Design review of a minibinder against Azovibrio restrictus acyl-CoA thioesterase

Target, the acyl-CoA thioesterase: MPKEENMFGDIFGGWVMAHVDLAGGVEAMRYSRGRVATVAVNAFQFHQPVSSGDVVSFYARVLSVGRTSMTIAVEVYAERHPQNPVTVKVTEATLTYVAMGPDGNKRDVPRENA

Starting minibinder, 93 residues: DEEERPIFRLYADDDGPAFSLADDRPIARRPGREIVSNFDFPEQRVLLYALALAQVGSSDEEVIEFVREEAAGYPRRDEVIAAARELLALLRE

Predicted starting complex, target first:
Amino acid sequence: MPKEENMFGDIFGGWVMAHVDLAGGVEAMRYSRGRVATVAVNAFQFHQPVSSGDVVSFYARVLSVGRTSMTIAVEVYAERHPQNPVTVKVTEATLTYVAMGPDGNKRDVPRENA
Amino acid sequence: DEEERPIFRLYADDDGPAFSLADDRPIARRPGREIVSNFDFPEQRVLLYALALAQVGSSDEEVIEFVREEAAGYPRRDEVIAAARELLALLRE
């Protein structure tokens, strides 16, 4: 038990952050229709750890859009006890991404006004 | 609108999380999860980015070129490219 929790727990913070960034990056890539780069983690709140047996879901949505930047909210939930499911909030974060052009420089984010 | 769907879900188990791209389509849930879970995080990230581009209208050729560039120098680059092709085929069904 403590050894197993320590192994999973040892990667918990870095593991969650890496996947928070991945989720935010996917949403930013979808929104800007191209490559992005992470430039900031604006806010980050831990609520609950992830436990063995959890199904962990990563949600992302665009909060605001600047000229070249996108601020993305990421929320992370764990569903545990699959026979009697309980959903807990693991993390919420706000990250900033910039849209990248093919020349490696920043580019304008396309506006979502169709 | 997709604000109710997660970007992805992970199964946390004793051996580490299994990766499943969040998608309600049955093919993407199971076969895509198996394809992506065959890799470590750096390759998984490339594959999820590739799927994001495909979902917003990039052609298969554009997506594969992205993967080729992003996986440059990876020991498993050819495997990542092949996995991206499989995922694109599943997405196009």
């Amino acid at each position: 038990m403590p050894k197993e929790e320590n192994m999973f727990g040892d990667i918990f913070g870095g593991w969650v952050m890496a996947h928070v960034d991945l989720a935010g990056g996917v949403e930013a890539m979808r929104y800007s229709r191209g490559r992005v780069a992470t430039v900031a983690v604006n806010a980050f709140q831990f609520h609950q750890p992830v436990s063995s047996g959890d199904v962990v879901s990563f949600y992302a949505r665009v909060l605001s859009v600047g000229r070249t930047s996108m601020t993305i909210a990421v929320e992370v939930y764990a569903e545990r006890h699959p026979q009697n499911p309980v959903t807990v909030k693991v993390t919420e974060a706000t990250l900033t991404y910039v849209a990248m052009g093919p020349d490696g420089n920043k580019r304008d984010v396309p506006r979502e006004n169709a | 609108d997709e604000e109710e769907r997660p970007i992805f879900r992970l199964y946390a188990d004793d051996d580490g999380p299994a990766f499943s791209l969040a998608d309600d389509r049955p093919i993407a849930r199971r076969p895509g999860r198996e394809i992506v879970s065959n890799f470590d995080f750096p390759e998984q990230r490339v594959l999820l980015y590739a799927l994001a581009l495909a979902q917003v209208g990039s052609s298969d050729e554009e997506v594969i070129e992205f993967v080729r560039e992003e996986a440059a120098g990876y020991p498993r680059r050819d495997e990542v490219i092949a996995a991206a092709r499989e995922l694109l085929a599943l997405l196009r069904e």

The site combined an exposed target strand, Gly53 to Arg61, with a neighboring helix face running from Trp15 to Arg30. The binder's first strand paired with the target strand through backbone hydrogen bonds and set Ile7, Phe8 and Leu10 between that strand and the helix. Its second helix covered the target's Leu22, Val26 and Met29, and its third brought glutamates up to the target's Arg35.

Every structure and binding effect described here was computed rather than measured. Each design was built on the working design, initially the starting sequence, and its changes were kept only if predicted binding improved.

In terms of predicted binding, R5Y+P6G+L10M+E70Q was a large step backward from the working design. The binder's Pro6 had rested on the target's Ser57 and Tyr59, Leu10 had sat against Trp15, His19 and Phe58, and Glu70 had formed a salt bridge with Arg35. No reliable complex emerged. Glycine may have loosened the strand, and neutral glutamine cannot preserve a salt bridge, but the effects could not be separated.

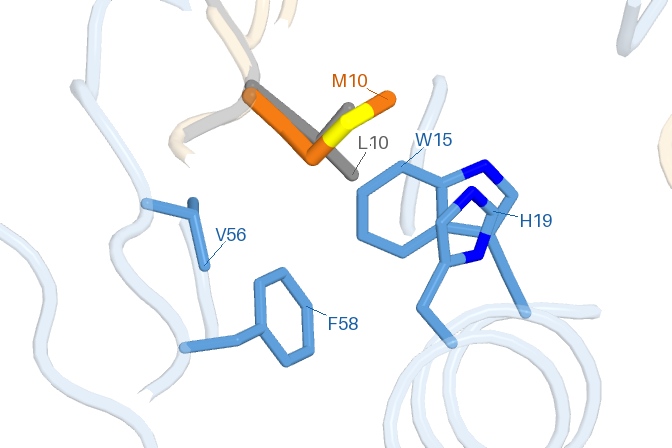
L10M is shown with the old side chain in gray, the new one in orange, and target residues Trp15, His19, Val56 and Phe58 in blue. Each close-up shows one of several predicted models, with close polar atoms joined by dashes; a bond that most other predictions lack is treated as absent in the text.

For P6E+Y11E+P17I+Y74F, the computed verdict was strongly unfavorable. The binder's Glu6 kept proline's contact with target Tyr59 but lost Ser57. Glu11 lay against target Val55, which tyrosine had only grazed, Ile17 still met target Trp15, and position 74 stayed off the interface. Replacing two rigid prolines may have made the binder less ready to adopt its bound shape.

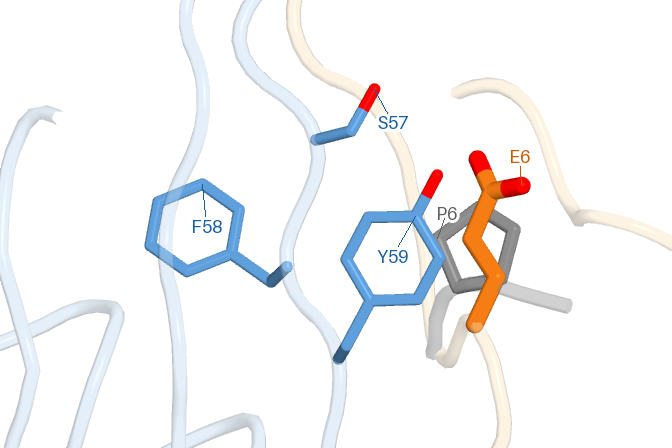
P6E is shown beside target residues Ser57, Phe58 and Tyr59.

E4D+L10F+F19D+F41S was predicted to hinder binding severely. The binder's Phe19 had touched target His19, and Phe41 had covered target Ala18, His19 and Leu22. The new binder could not be placed with confidence. Small polar residues probably left that patch uncovered, while phenylalanine may have crowded the space Leu10 had filled.

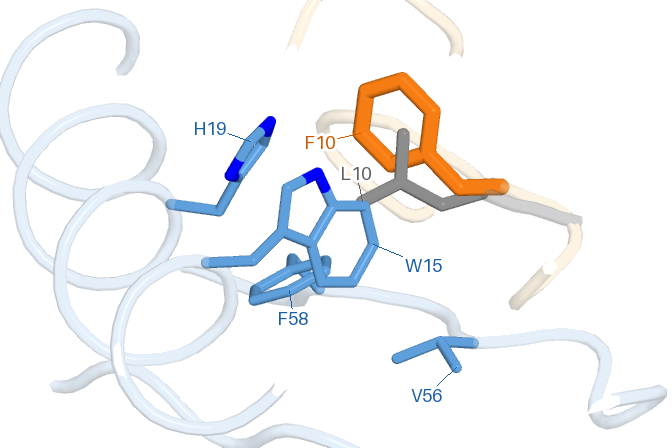
L10F is shown among target residues Trp15, His19, Val56 and Phe58.

The next design carried E3I+I7L+F8A+Q55A, and the outcome was a steep decline in predicted binding. The binder's Ile7 had fitted against target Ala23, Val26 and Ala60, and Phe8 against His19, Leu22, Ala23 and Phe58, whereas Glu3 and Gln55 had made little or no contact. With no dependable structure to inspect, a cavity left by the missing ring was a plausible but unconfirmed cause.

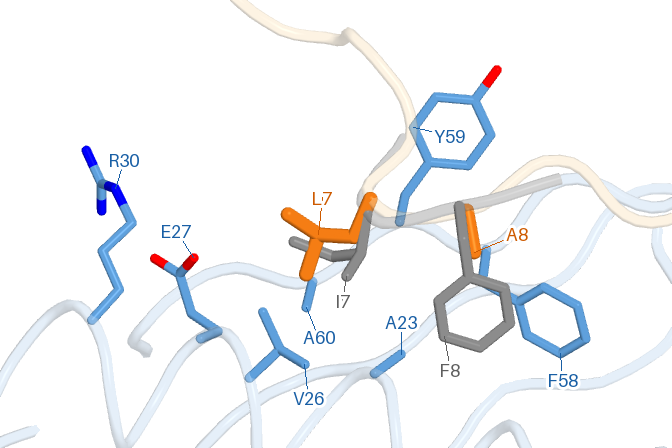
I7L+F8A is shown with target residues including Ala23, Val26, Phe58 and Ala60.

E4L+R9Q+P17S was a major step backward in modelled binding. Where the binder's Glu4 had only brushed target Tyr59, Leu4 lay across Tyr59, Ala60, Arg61 and Glu75. Gln9 retained arginine's hydrogen bond to target Ser57 but not its salt bridge to Glu79. In the following loop, Ser17 gave up target Trp15 and Asp14 lost its hydrogen bond to target Ser52. These losses may have outweighed the added packing.

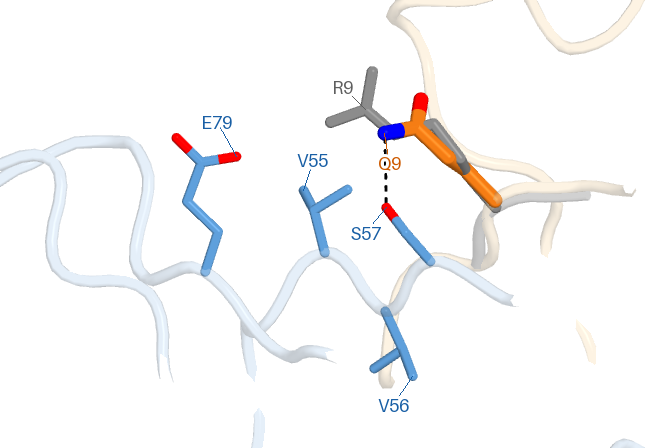
R9Q is shown beside target residues Val55, Val56, Ser57 and Glu79.

The predicted verdict on E4G+A12V+F41V+L53F was strongly unfavorable. The binder's Val12 preserved the backbone bonds to target Gly53 and Asp54 and reached Val50. Val41, however, lost phenylalanine's hold on target Ala18, His19 and Leu22, and Arg45 left Leu22 for a salt bridge with target Asp21. Phe53 kept target Met29 but not Gly34. Poorer coverage of the target helix seemed the likeliest cost.

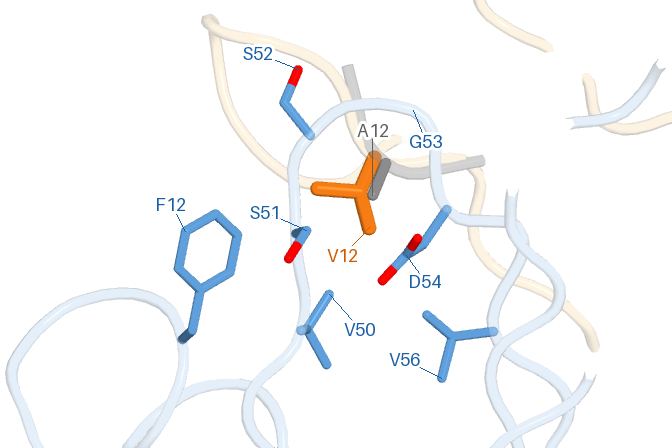
A12V is shown near target residues including Val50, Gly53 and Asp54.

For this binder, P6N+F8M+L10H+F41H greatly hindered computed binding. The binder's Phe8, Leu10 and Phe41 had formed a nonpolar cluster around target His19, with both rings also meeting Leu22. No trustworthy bound arrangement was found. A flexible methionine and more polar histidines presumably filled this space less well.

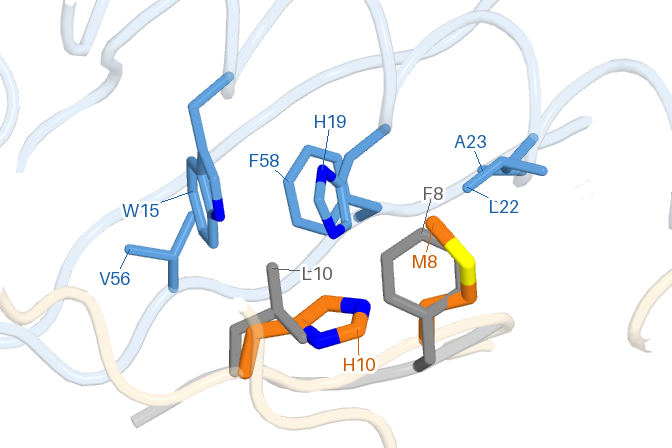
F8M+L10H is shown with target residues including Trp15, His19, Leu22 and Phe58.

With D1S+E4L+E34D, the outcome was a large decline in predicted binding. The binder's Leu4 again reached target Tyr59, Ala60, Arg61 and Glu75, Ser1 skimmed Arg61 and Val62, and position 34 stayed clear. Binder Arg5 gained a salt bridge to target Glu27 and a backbone bond to Ala60, but approached the like-charged Arg30. Meanwhile Pro6 lost target Ser57, Ala52 lost Arg30, and binder Val56 lost its backbone bond to Arg33. This mixed exchange did not explain so large a drop.

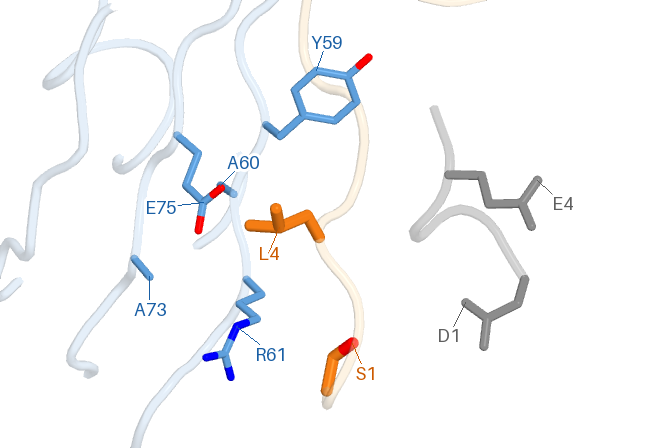
E4L+D1S is shown near target residues Tyr59, Ala60, Arg61 and Glu75, with the old binder laid onto the new pose.

In terms of expected binding, R9S+L10G+A12D+F41Y fell far behind the working design. The binder's Arg9, Leu10 and Ala12 had all held the target strand, and Phe41 had rested on the target helix. The new complex was too uncertain to read. Glycine removed the side chain that had met target Trp15 and Phe58, and Asp12 may have been repelled by target Asp54.

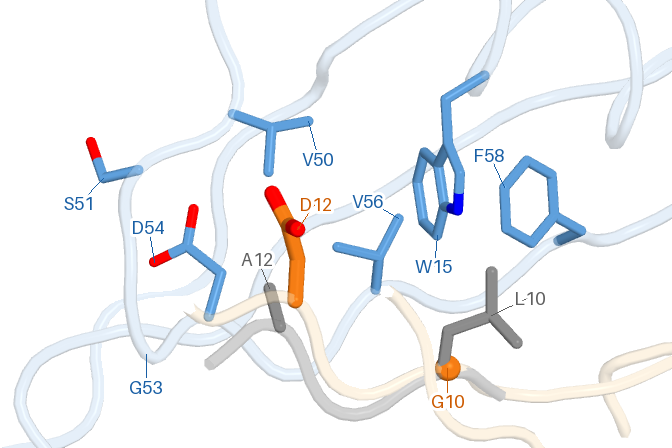
A12D+L10G is shown with target residues including Trp15, Val50, Asp54 and Phe58.

For D1S+R9Q+P17S, the modelled verdict was heavily unfavorable. The binder's Ser1 made no lasting contact, Gln9 kept target Ser57 but lost Val55 and Glu79, and Ser17 no longer touched target Trp15. Both designs containing R9Q+P17S had thus fared badly. Proline packs well on aromatic rings, so its removal was a reasonable suspect, though it was not separated from the lost salt bridge.

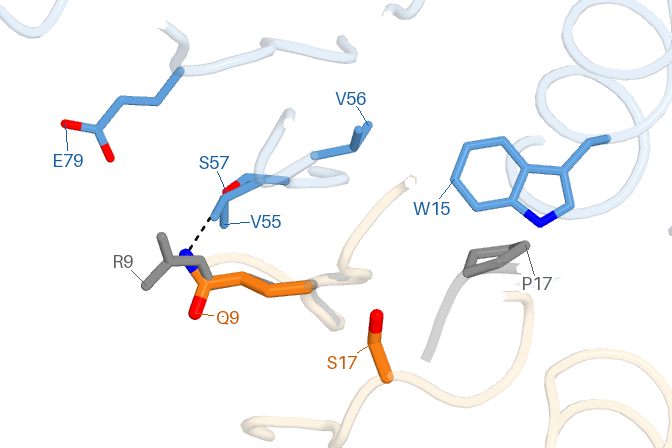
R9Q+P17S is shown with target residues including Trp15, Val55, Ser57 and Glu79.

I7L+A12S+F41M was computed to hinder binding badly. The binder's Ile7 had met target Ala23, Val26 and Ala60, Ala12 had rested on Asp54, and Phe41 on Ala18, His19 and Leu22. Although the changes looked mild, no convincing complex formed. Shape may have mattered as much as hydrophobicity, since leucine branches differently from isoleucine and methionine lacks a flat ring.

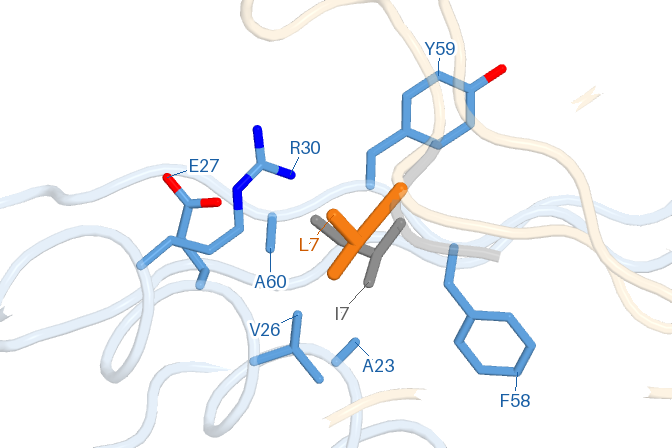
I7L is shown among target residues including Ala23, Val26, Phe58 and Ala60.

The binder next received F8M+P17V+A52W+E70Q, and predicted binding declined sharply. The changes removed the Phe8 ring from beside target Phe58, the proline from target Trp15 and a charge partner from target Arg35. Tryptophan may also have been too bulky where Ala52 had touched target Arg30. The binder's position was unresolved, so no single cause could be assigned.

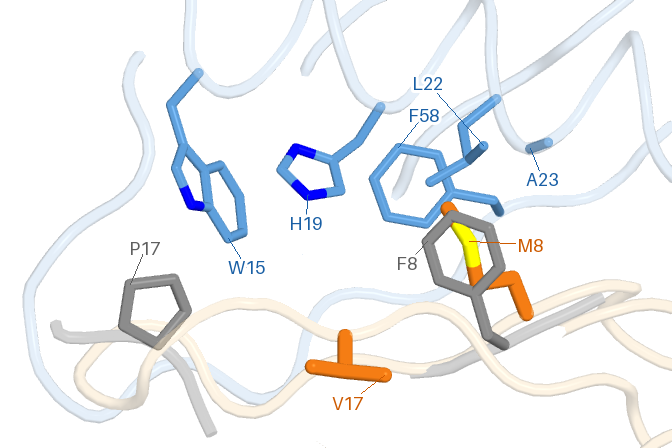
F8M+P17V is shown with target residues Trp15, His19, Leu22, Ala23 and Phe58.

I7M+R45V+E70Q was a large step down from the working design in computed binding. No reliable placement was obtained. Methionine may have fitted poorly where the binder's Ile7 had met target Ala23 and Val26, and valine probably lacked the reach that let Arg45 lie on target Leu22. Gln70 again removed a negative charge facing target Arg35.

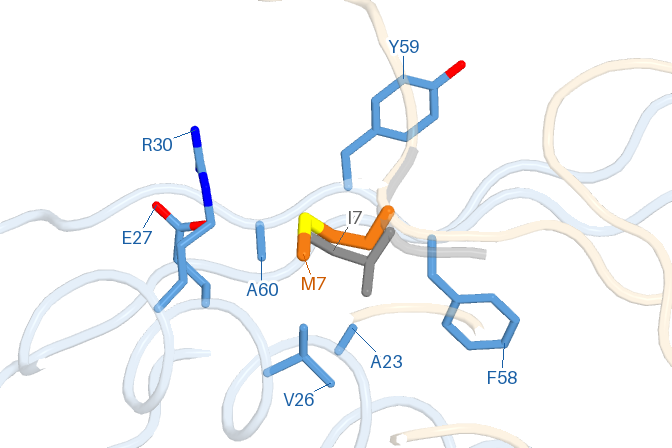
I7M is shown among target residues including Ala23, Val26, Phe58 and Ala60.

On E4D+A12P+R45N+Y49F, the predicted verdict was strongly unfavorable. The binder's Ala12 had made backbone hydrogen bonds with target Gly53 and Asp54, a pairing that proline, with no amide hydrogen, could disrupt. Asn45 shortened a side chain lying on target Leu22, and Phe49 took the hydroxyl from a ring spanning target Leu22, Gly25, Val26 and Met29. No credible complex was available to check these effects.

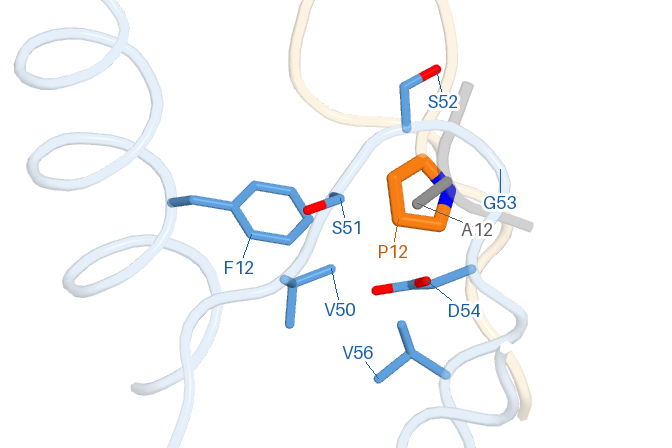
A12P is shown near target residues including Val50, Gly53 and Asp54.

L10Q+F41E+V56I+E69D was expected to hinder binding severely. Polar side chains replaced the binder's Leu10 and Phe41 on the patch around target His19, where burying them would probably be costly. The other changes altered the packing on target Arg30 and Arg33 and shortened a partner of Arg35. The bound arrangement was again uncertain, and the starting sequence remained the working design.

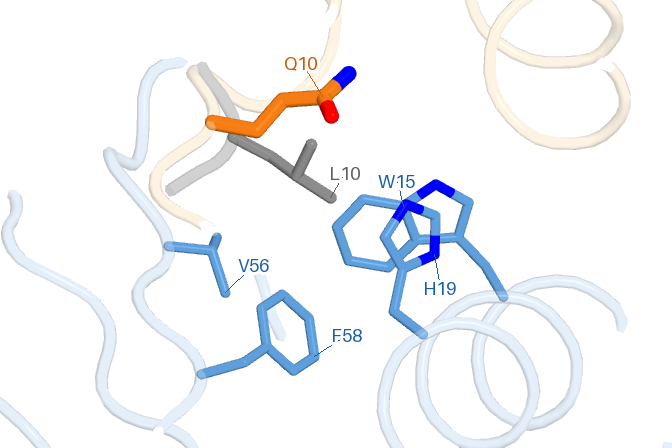
L10Q is shown among target residues Trp15, His19, Val56 and Phe58.

The next design carried D1S+E4L+A12V+A50G, and the outcome was an improvement in predicted binding. The binder's Leu4 replaced a glancing contact with packing on target Tyr59, Ala60, Arg61 and Glu75, and Arg5 paired with target Glu27 while lying against the like-charged Arg30. Val12 kept the backbone bonds to target Gly53 and Asp54, Ser1 only grazed the target, and Gly50 made no lasting contact. Valine favors strands and may have steadied the pairing. Yet D1S, E4L and A12V had each appeared in much poorer designs, so any benefit seemed to depend on the combination. All four changes entered the working design.

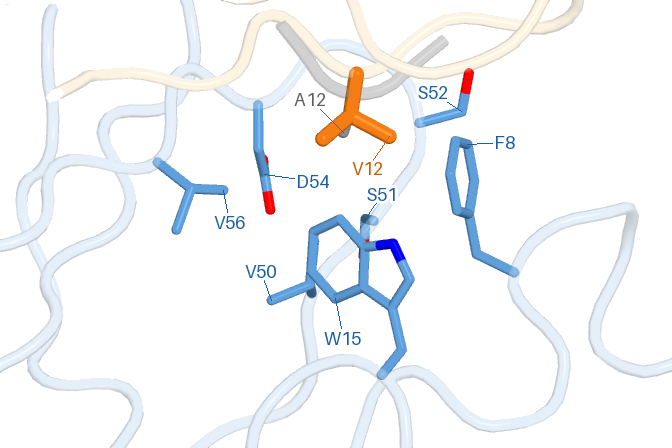
A12V is shown near target residues including Trp15, Val50, Asp54 and Val56.

In terms of predicted binding, R9Q+A18H+I27D was an improvement over that working design. There, the binder's Arg9 had merely rested on target Ser57, with no salt bridge to Glu79. Gln9 added a hydrogen bond to Ser57 and packing on Val55, while binder Tyr11 shifted from Val55 to Gly53 and Phe19 lost target Leu22. Unlike its earlier appearances, R9Q cost no salt bridge and came with Pro17 intact, which may explain the difference. His18 and Asp27 stayed off the target but could have acted through the binder's own loops. All three changes were kept.

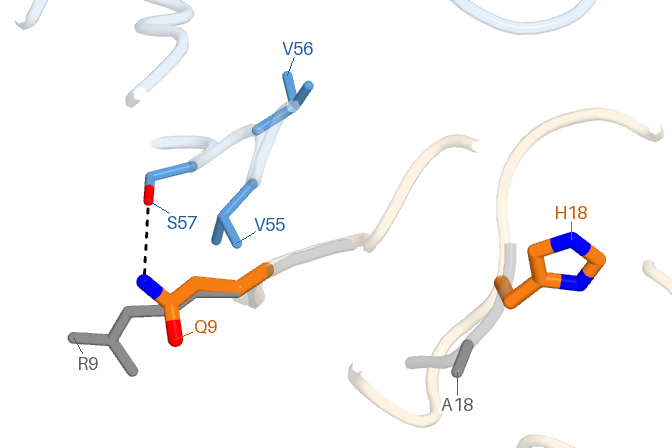
R9Q+A18H is shown with target residues Val55, Val56 and Ser57.

The best design overall, with a confidently predicted interface, carried D1S+E4L+R9Q+A12V+A18H+I27D+A50G: SEELRPIFQLYVDDDGPHFSLADDRPDARRPGREIVSNFDFPEQRVLLYGLALAQVGSSDEEVIEFVREEAAGYPRRDEVIAAARELLALLRE

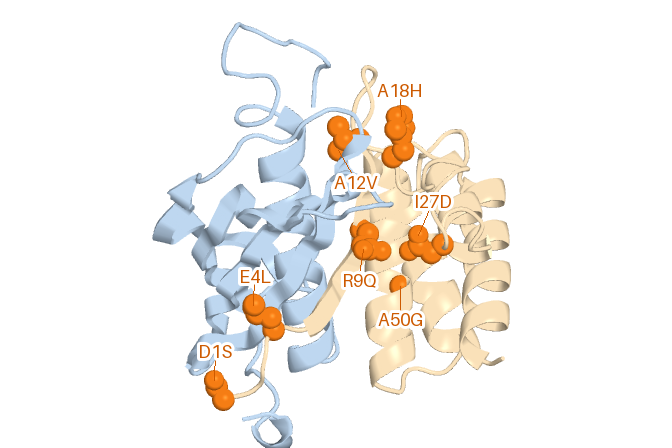
The final complex is shown with the target in pale blue, the binder in pale orange, and side chains that differ from the start as orange spheres.

The predictions favored a binder that paired with the target strand from Gly53 to Ala60 and covered the adjoining helix with closely fitting nonpolar groups. On the binder, that meant branched Ile7 and Leu10, aromatic Phe8 and Phe41, and Pro17 against target Trp15, supported by a long Arg45 and an aromatic Tyr49 over target Leu22. In combination, the predictions also favored hydrophobic Leu4 and Val12 at the ends of the strand and a hydrogen-bonding Gln9 facing target Ser57. Around the rim, the best design matched charges, with Arg5 at target Glu27, Arg25 at target Glu79, and Glu69 and Glu70 at target Arg35.

The predictions disfavored every design that replaced binder Ile7, Phe8, Leu10 or Phe41, even conservatively, and every one that removed Pro6, Pro17 or the charge of Glu70. Because changes always came in groups, these were patterns rather than isolated effects. They argued most strongly against shrinking the nonpolar core, making it polar, or interrupting the backbone pairing beside it.